# An antibody Fv against a Paenibacillus DUF3168 domain-containing protein

The target, a DUF3168 domain-containing protein from Paenibacillus: MFIDLKTDIRQALLNNAALFSLLEGPHVYPLVSPDASLKTYITFQEITNFDNNFASDKALSSEIHFHFDIWTPYNTGPIATEVDRTMEEQKFFRASAQDGYDSTSQSFRKILRYKTIKLGG

The starting Fv, numbered sequentially along each chain: VH: EVQLVQSGRGLVRPGGSLRLSCAASGFTFSSHAMSWVRQGPGMGLEWVSTIYRIPTLIYYVDSVKGRFTISRDNSKDTLFLHMTSLRAEDTAVYYCAKNEIYEDGYITSDSWGQGTLVTVSS VL: DIVMTQSPSTLSASVGDRVTITCRASQSIYNYLAWYQQKPGKAPKLLMYKASTLHTGVPSRFSGSGSGTEFTLTISSLQTDDFATYYCQKLVPPPYTFGPGTKVEIK

Predicted structure:
């Protein structure tokens, strides 16, 4: 059975009051921002979701990886801190972090990847 | 059909404890967030707590933090609210509710239990 | 925390009247608002979400509008089944606070 937790993870980010304030609204979107004029926002995607433990043909656990892009013409650091805090509270751990800059949008980009330890039991 | 069947009424003294239960059927329980909402005598609705599918993703109204614990048992399709250090102002009808979480981040309470009256009095 | 208010607290109306109920938030909640109907002794029922999207099975005489800090629920032609208390609820961030309610009574 495939388990899609994207909506729960999005909700966890939207429910972080400090993050909501930094984004100046509910600006966490799957894959791409729906508003081209938006300057500070997060996009995310699930990049892997597979079962990796089995007993008698049934999955015992699933490993899920999330990829976040933080976009802002300002400082990505405070936003990244709150994303990290939110994900750590949900028992995800950061697999990688990477900085970037996109000259077309004139925005800084921070890439964060997280993975689960166990979700299926 | 969706059904949420709640435990019976409780009468408890201040400082006491009580555990409410909400048995679910007619939907895949483990695929939904769940909430508790209460309503005091002659009062409006007050959101109490929400538990998501991710088991550490739990929220409470400030007035119950540290006193109430929401939990779920997905193997028994049952939602719980464990209440401790009860106060007179906790007197209310407690509803459990099934939540829908939409891709846009909306969470709604689209199915409700019958309510459980909890009375906290000397 | 974001405070939710509703006006009026009570309104009296007759069958066939157009009824408008207002919900206000102390800070912008965008369109993250739901409306519920509750009759005495019953659990609430979801009417709409996203400020204006009707829940399945809700009659078309109900409509919602607004965004940001001010929202309205409108009943275009009040029916006997519509005498109830109506609550708005903010849906982000927690707490998921309800408004204090608007009671619609028979005139």
């Amino acid at each position: 059975m495939f388990i899609d937790l994207k909506t729960d993870i999005r909700q966890a980010l939207l429910n972080n009051a400090a993050l909501f304030s930094l984004l100046e609204g509910p600006h966490v979107y799957p894959l791409v921002s729906p508003d081209a004029s938006l300057k500070t926002y997060i996009t995310f995607q699930e990049i892997t979701n597979f079962d990796n433990n089995f007993a008698s043909d049934k999955a015992l656990s699933s490993e899920i990886h999330f990829h976040f892009d933080i976009w802002t013409p300002y400082n990505t650091g405070p936003i990244a801190t709150e994303v990290d805090r939110t994900m750590e509270e949900q028992k995800f751990f950061r697999a990688s972090a990477q900085d970037g800059y996109d000259s077309t949008s004139q925005s800084f980009r921070k890439i964060l990847r997280y993975k689960t330890i166990k979700l299926g039991g | 059909e969706v059904q949420l069947v709640q435990s019976g009424r409780g009468l408890v003294r201040p400082g006491g404890s009580l555990r409410l239960s909400c048995a679910a059927s007619g939907f895949t329980f483990s695929s939904h967030a769940m909430s508790w909402v209460r309503q005091g005598p002659g009062m409006g609705l007050e959101w109490v707590s929400t538990i998501y599918r991710i088991p550490t993703l739990i929220y409470y109204v400030d007035s119950v933090k540290g006193r109430f614990t929401i939990s779920r048992d997905n193997s028994k399709d049952t939602l719980f609210l464990h209440m401790t250090s009860l106060r007179a102002e906790d007197t209310a009808v407690y509803y459990c509710a099934k939540n829908e979480i939409y891709e846009d981040g909306y969470i709604t309470s689209d199915s409700w239990g019958q309510g459980t009256l909890v009375t906290v009095s000397s | 925390d974001i405070v939710m208010t509703q006006s009026p607290s009570t309104l009296s109306a007759s069958v066939g009247d157009r009824v408008t109920i207002t919900c206000r938030a102390s800070q912008s909640i965008y369109n993250y608002l739901a409306w519920y109907q509750q009759k005495p002794g019953k659990a609430p029922k979801l009417l709409m979400y996203k400020a204006s999207t009707l829940h399945t099975g809700v009659p078309s005489r109900f409509s919602g509008s607004g965004s940001g800090t001010e929202f309205t629920l409108t009943i275009s032609s009040l029916q006997t089944d519509d005498f109830a208390t109506y609550y708005c609820q903010k849906l982000v961030p927690p707490p998921y606070t309800f408004g204090p309610g608007t009671k619609v009574e028979i005139k």

All structures and effects described here come from computational predictions of the binding interface, not from measurements.

## The heavy-chain loops and CDR-L1

The first variant puts phenylalanine in place of VH Leu57, valine in place of VH Ile101 and tyrosine in place of VH Gly105. Leu57 rests on target Asp8, Ala12 and Gln90, with a backbone hydrogen bond to the last. Ile101 lies against target Thr7, and Gly105 only grazes the surface. Predicted affinity is essentially unchanged, so the starting design remains the current lead. VH Phe57 reaches target Glu89 but gives up Asp8 and the hydrogen bond, while VH Val101 retreats from Thr7 and VH Tyr105 meets Thr7 and Arg10. Gains and losses may cancel.

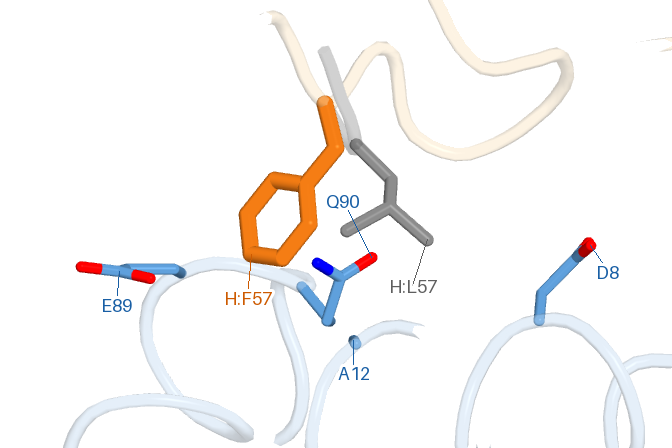
Phenylalanine (orange) in place of VH Leu57 (gray), with target Asp8, Ala12, Glu89 and Gln90 (blue). Only one of the repeated predictions is pictured each time, with dashes for its possible hydrogen bonds; the text counts only contacts that most of the models share.

Next come methionine in place of VL Tyr30, lysine in place of VL Tyr32 and glycine in place of VL Pro93. Both tyrosines lie against target Pro26, with Tyr30 hydrogen-bonding to the Glu24 backbone and Tyr32 to Arg10. Pro93 touches target Asn15. The variant is a far poorer predicted binder. No reliable pose emerges, but replacing three rings with flexible residues plausibly removes a well-shaped docking surface.

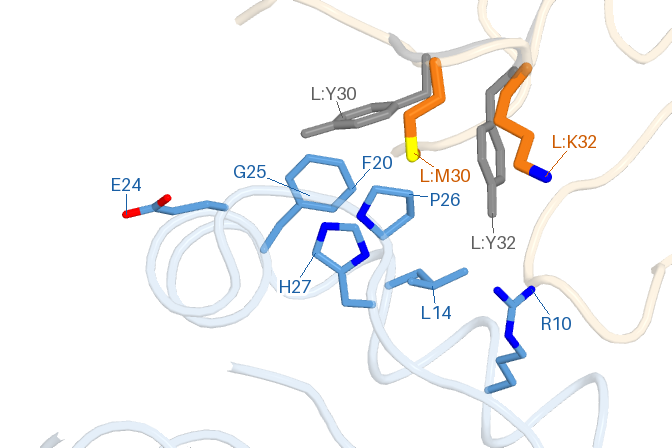
Methionine and lysine in place of VL Tyr30 and Tyr32, with target Arg10, Leu14, Phe20 and Glu24 through His27.

Another variant has aspartate in place of VH Tyr52, leucine in place of VH Glu103 and leucine in place of VL Tyr30. Tyr52 covers target Asp8 and Gln11, Glu103 makes a backbone hydrogen bond to target Arg10, and Tyr30 spans target Phe20 and Glu24 through Pro26. Predicted affinity decreases sharply. Again the pose is uncertain. Repulsion between VH Asp52 and target Asp8 is one possible cause.

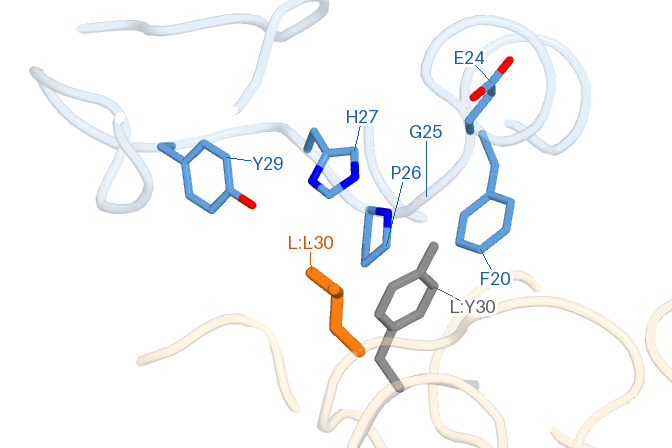
Leucine in place of VL Tyr30, with target Phe20, Glu24 through His27, and Tyr29.

Arginine in place of VH Tyr102 changes a CDR-H3 residue that merely brushes target Thr7. Predicted binding stays about the same, and the substitution is not kept. The arginine finds no lasting partner, suggesting that this position contributes little.

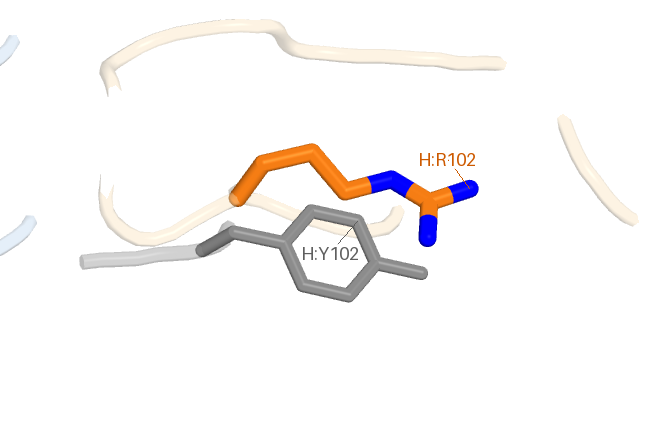
Arginine in place of VH Tyr102, with no target residue near enough to draw.

Three substitutions follow: serine in place of VH Tyr52, valine in place of VH Thr56 and leucine in place of VH Tyr102. Tyr52 sits on target Asp8 and Gln11, Thr56 hydrogen-bonds to target Gln90 and touches Lys91, and Tyr102 is peripheral. Together they are predicted to weaken binding. None of the new residues holds a steady contact, and VH Arg53 and Ile54 stop packing against target Asp8. Serine is probably too short to replace the ring, and valine lacks threonine's hydroxyl.

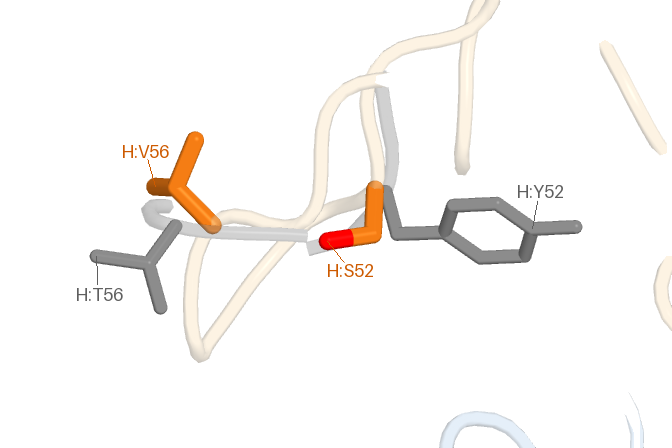
Valine in place of VH Thr56 and serine in place of VH Tyr52, with no target residue near enough to draw.

## CDR-L3 and target Asn15

Serine in place of VL Pro94 alters a residue that leans on target Asn15. Predicted affinity increases greatly, and this variant becomes the current lead. Serine retains the contact and adds a backbone hydrogen bond to Asn15. Proline has no backbone NH, so freeing that donor is a likely explanation. Nearby, VH Tyr52 gains a hydrogen bond to target Gln11, and VH Ile101 settles against the same residue.

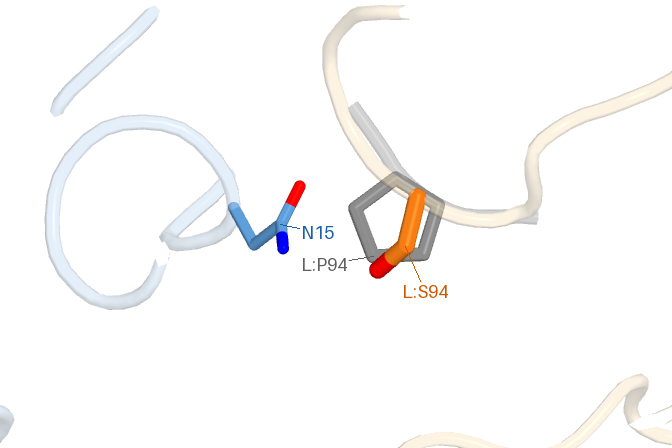
Serine in place of VL Pro94, beside target Asn15.

One position earlier, serine in place of VL Pro93 removes a ring that now contacts target Asn15 and Phe20. The result is a poorer predicted binder. Serine makes a backbone hydrogen bond with target Leu14, but the ring's packing disappears, as do the two new heavy-chain contacts with target Gln11. This proline probably both fills space and holds the loop in shape, which one hydrogen bond cannot repay.

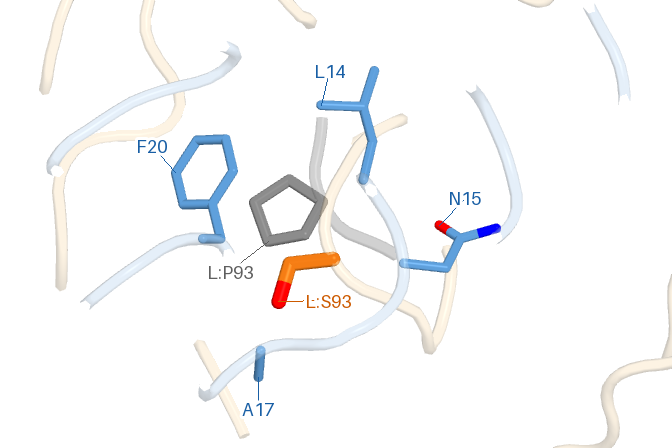
Serine in place of VL Pro93, with target Leu14, Asn15, Ala17 and Phe20.

## CDR-H2 around target Asp8

Histidine in place of VH Arg53 is paired with asparagine in place of VL Ser94. Arg53 forms a salt bridge with target Asp8 and hydrogen bonds to Thr7 and the Asp4 backbone, while Ser94 engages target Asn15. The pair is predicted to weaken binding severely. VL Asn94 preserves serine's contacts, whereas VH His53 still hydrogen-bonds to Asp8 but loses the salt bridge and the other two partners. Suspicion therefore falls on the shorter, mostly neutral histidine, although its effect is not isolated.

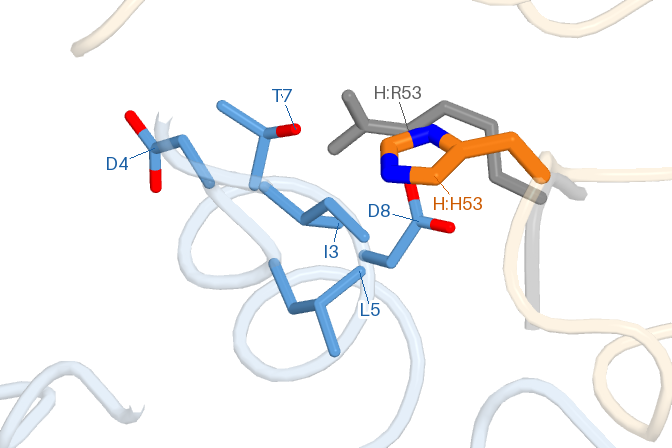
Histidine in place of VH Arg53, with target Ile3, Asp4, Leu5, Thr7 and Asp8.

The next variant carries proline in place of VH Arg53, glutamine in place of VH Asp104 and isoleucine in place of VL Pro93. The old residues supply, respectively, the salt bridge to target Asp8, a backbone hydrogen bond to Arg10, and packing on Asn15 and Phe20. Predicted affinity falls steeply. The pose shifts, leaving VH Pro53 and Gln104 scarcely in contact and VL Ile93 on target Ala17 and Phe20. Proline offers Asp8 neither a charge nor a backbone NH, which may explain much of the loss.

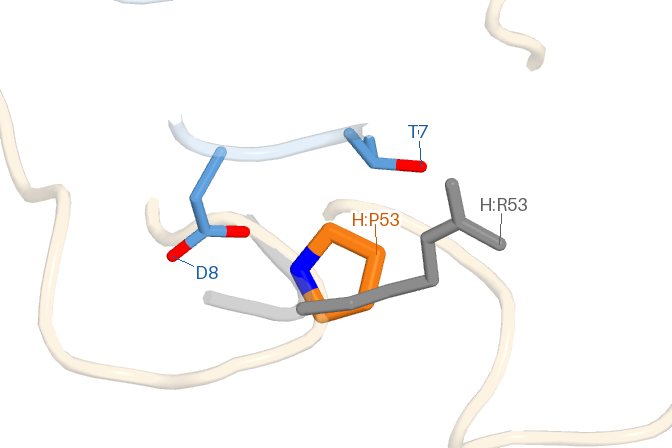
Proline in place of VH Arg53, with target Thr7 and Asp8.

Three tyrosines then change together, with arginine in place of both VH Tyr52 and VH Tyr59, and aspartate in place of VH Tyr106. Tyr52 contacts target Asp8 and Gln11, Tyr59 rests on Asn15, and Tyr106 skims Gln11. This is a much poorer predicted binder. Without a dependable pose the cause is unclear, though charged groups may be costly to bury where rings cover the target helix.

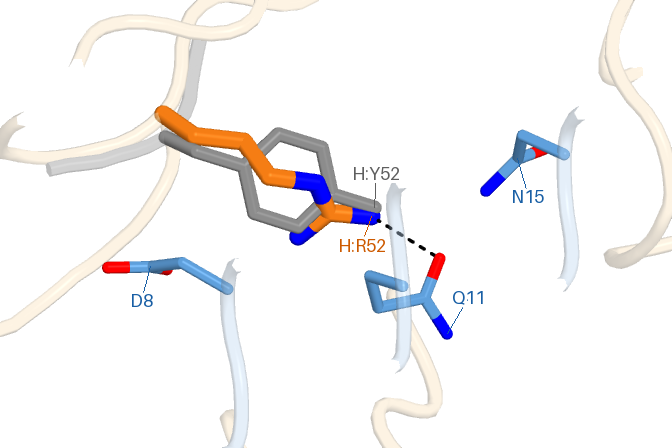
Arginine in place of VH Tyr52, with target Asp8, Gln11 and Asn15.

Lysine in place of VH Arg53 comes with glutamine in place of VH Asp104 and histidine in place of VL Tyr30. Arg53 pairs with target Asp8, Asp104 hydrogen-bonds to Arg10, and Tyr30 lies along Glu24 through His27. The combination is predicted to strengthen binding, and all three substitutions enter the current lead. VH Lys53 keeps the salt bridge, VH Gln104 rests against Arg10, and VL His30 holds Glu24 through Pro26. Preserving the charge and the ring probably makes the changes tolerable, but several hydrogen bonds vanish, so the contacts do not explain the gain.

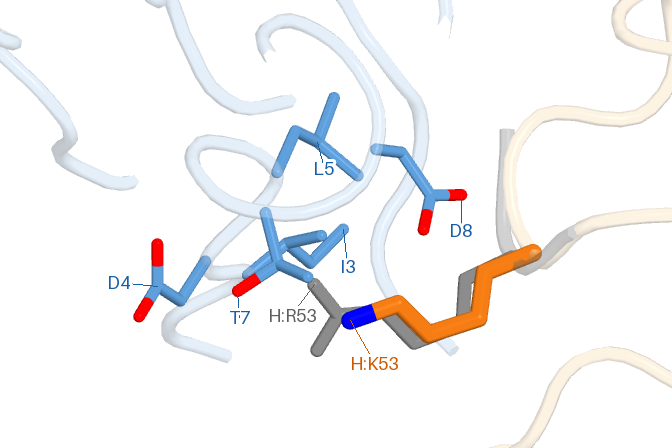
Lysine in place of VH Arg53, with target Ile3, Asp4, Leu5, Thr7 and Asp8.

## The rim and centre of the interface

Now consider aspartate in place of VH Thr56, arginine in place of VH Gly105 and tyrosine in place of VL His30. Thr56 hydrogen-bonds to target Gln90, Gly105 hovers near Arg10, and His30 contacts Glu24 through Pro26. Predicted affinity holds about level, and the current lead stands. VH Asp56 loses the hydrogen bond and VH Arg105 brings like charge close to Arg10. These costs may be offset by VL Tyr30 reaching target His27 and VH Glu103 regaining its backbone bond to Arg10.

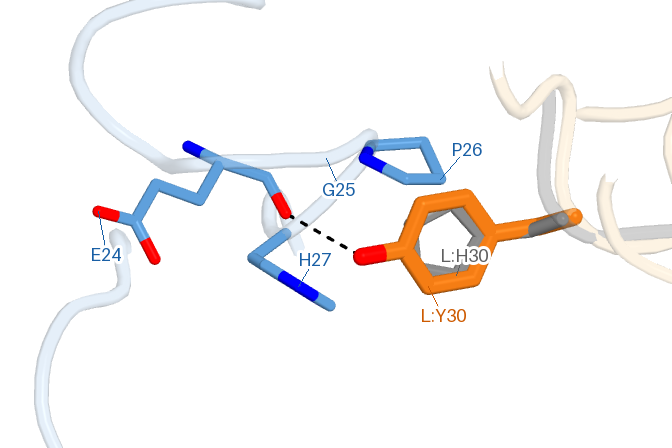
Tyrosine in place of VL His30, with target Glu24, Gly25, Pro26 and His27.

Methionine in place of VH Tyr52 and tryptophan in place of VL Tyr96 replace two residues that both hydrogen-bond to target Asn15 in the current lead. Predicted affinity decreases. VH Met52 still covers target Asp8 and Gln11, and VL Trp96 touches Asn15, but both hydrogen bonds are gone. Every variant lacking VH Tyr52 has fared worse, hinting that its ring and hydroxyl matter, though it is never changed alone.

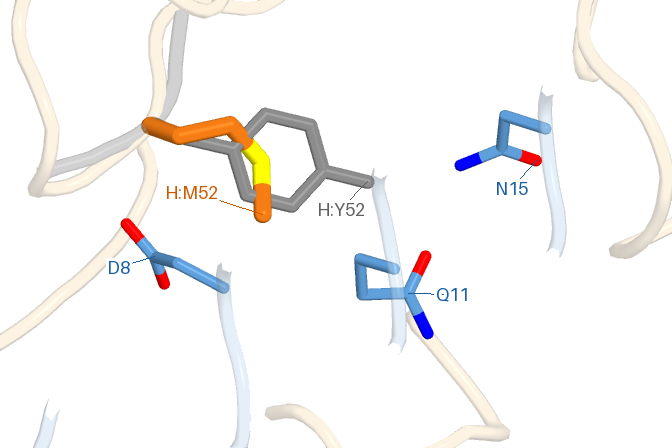
Methionine in place of VH Tyr52, with target Asp8, Gln11 and Asn15.

## The light chain from target Leu14 to Pro26

This variant has glutamate in place of VL His30, lysine in place of VL Tyr32 and valine in place of VL Pro93. His30 and Tyr32 meet at target Pro26, while Pro93 touches Asn15, Ala17 and Phe20. Binding is predicted to weaken greatly. VL Glu30 keeps only Pro26, VL Lys32 has no stable contact, and VL Val93 keeps only Phe20. VL Val92 also lifts off target Leu14 and Phe20. Charged side chains seem poor replacements for rings on this largely nonpolar patch.

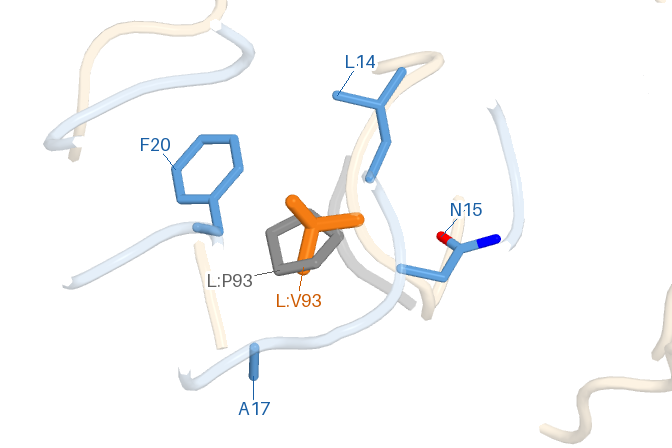
Valine in place of VL Pro93, with target Leu14, Asn15, Ala17 and Phe20.

Leucine in place of VL Ser94 accompanies phenylalanine in place of VL Tyr96. Both old residues touch target Asn15 and hydrogen-bond to it, serine by a backbone bond. The variant is a better predicted binder and becomes the current lead. VL Leu94 bonds backbone to backbone with Asn15, and VL Phe96 stays against it without a hydroxyl. Neither old hydroxyl appears essential, and snugger nonpolar packing may help, although the two substitutions cannot be separated.

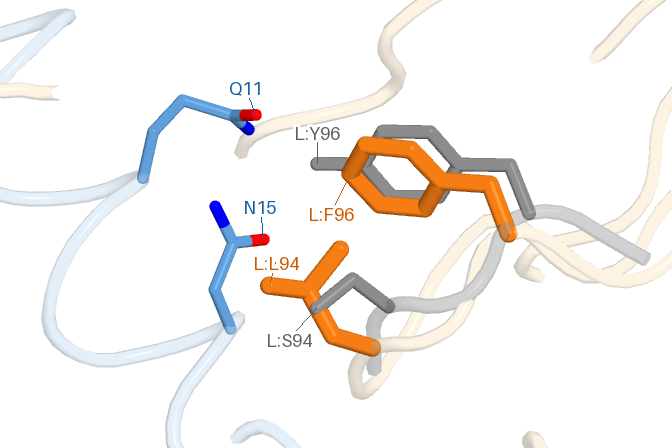
Leucine in place of VL Ser94 and phenylalanine in place of VL Tyr96, with target Gln11 and Asn15.

## The whole interface

The best design overall is a far better predicted binder than the start, with a confidently modelled interface. It carries VH Lys53 and Gln104, and VL His30, Leu94 and Phe96.

Its sequence: VH: EVQLVQSGRGLVRPGGSLRLSCAASGFTFSSHAMSWVRQGPGMGLEWVSTIYKIPTLIYYVDSVKGRFTISRDNSKDTLFLHMTSLRAEDTAVYYCAKNEIYEQGYITSDSWGQGTLVTVSS VL: DIVMTQSPSTLSASVGDRVTITCRASQSIHNYLAWYQQKPGKAPKLLMYKASTLHTGVPSRFSGSGSGTEFTLTISSLQTDDFATYYCQKLVPLPFTFGPGTKVEIK

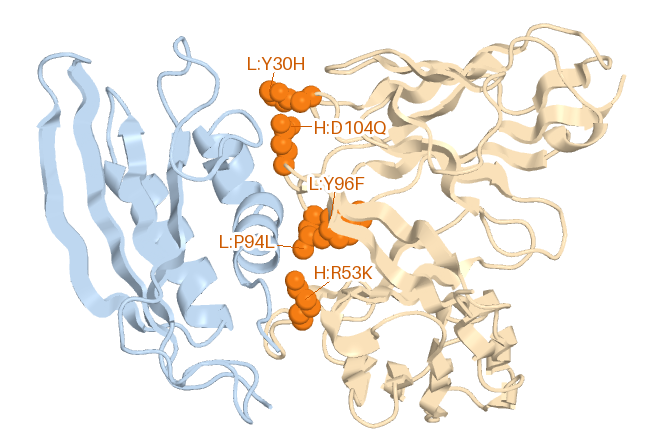
The final complex, with the target pale blue, the binder pale orange and side chains that differ from the start as orange spheres.

The predictions favor a long, positively charged side chain at VH 53 for target Asp8, and tyrosine at VH 52 for Gln11 and Asn15. Beside them, nonpolar VH Ile54 and Leu57 cover the target helix, and VH Thr56 reaches Gln90. At target Asn15, they favor a free backbone NH at VL 94, proline at VL 93, and a ring such as phenylalanine at VL 96. Target Pro26 appears best served by aromatic rings at VL 30 and 32, with VL Val92 covering Leu14 and Phe20. VH 102 and 105 seem more permissive.

The changes to avoid, on these predictions, are removing the charge at VH 53, replacing VH Tyr52 or VL Pro93, keeping proline at VL 94, and trading the CDR-L1 rings for flexible or charged side chains. Only the lessons about the two prolines rest on single substitutions, so the others deserve more caution.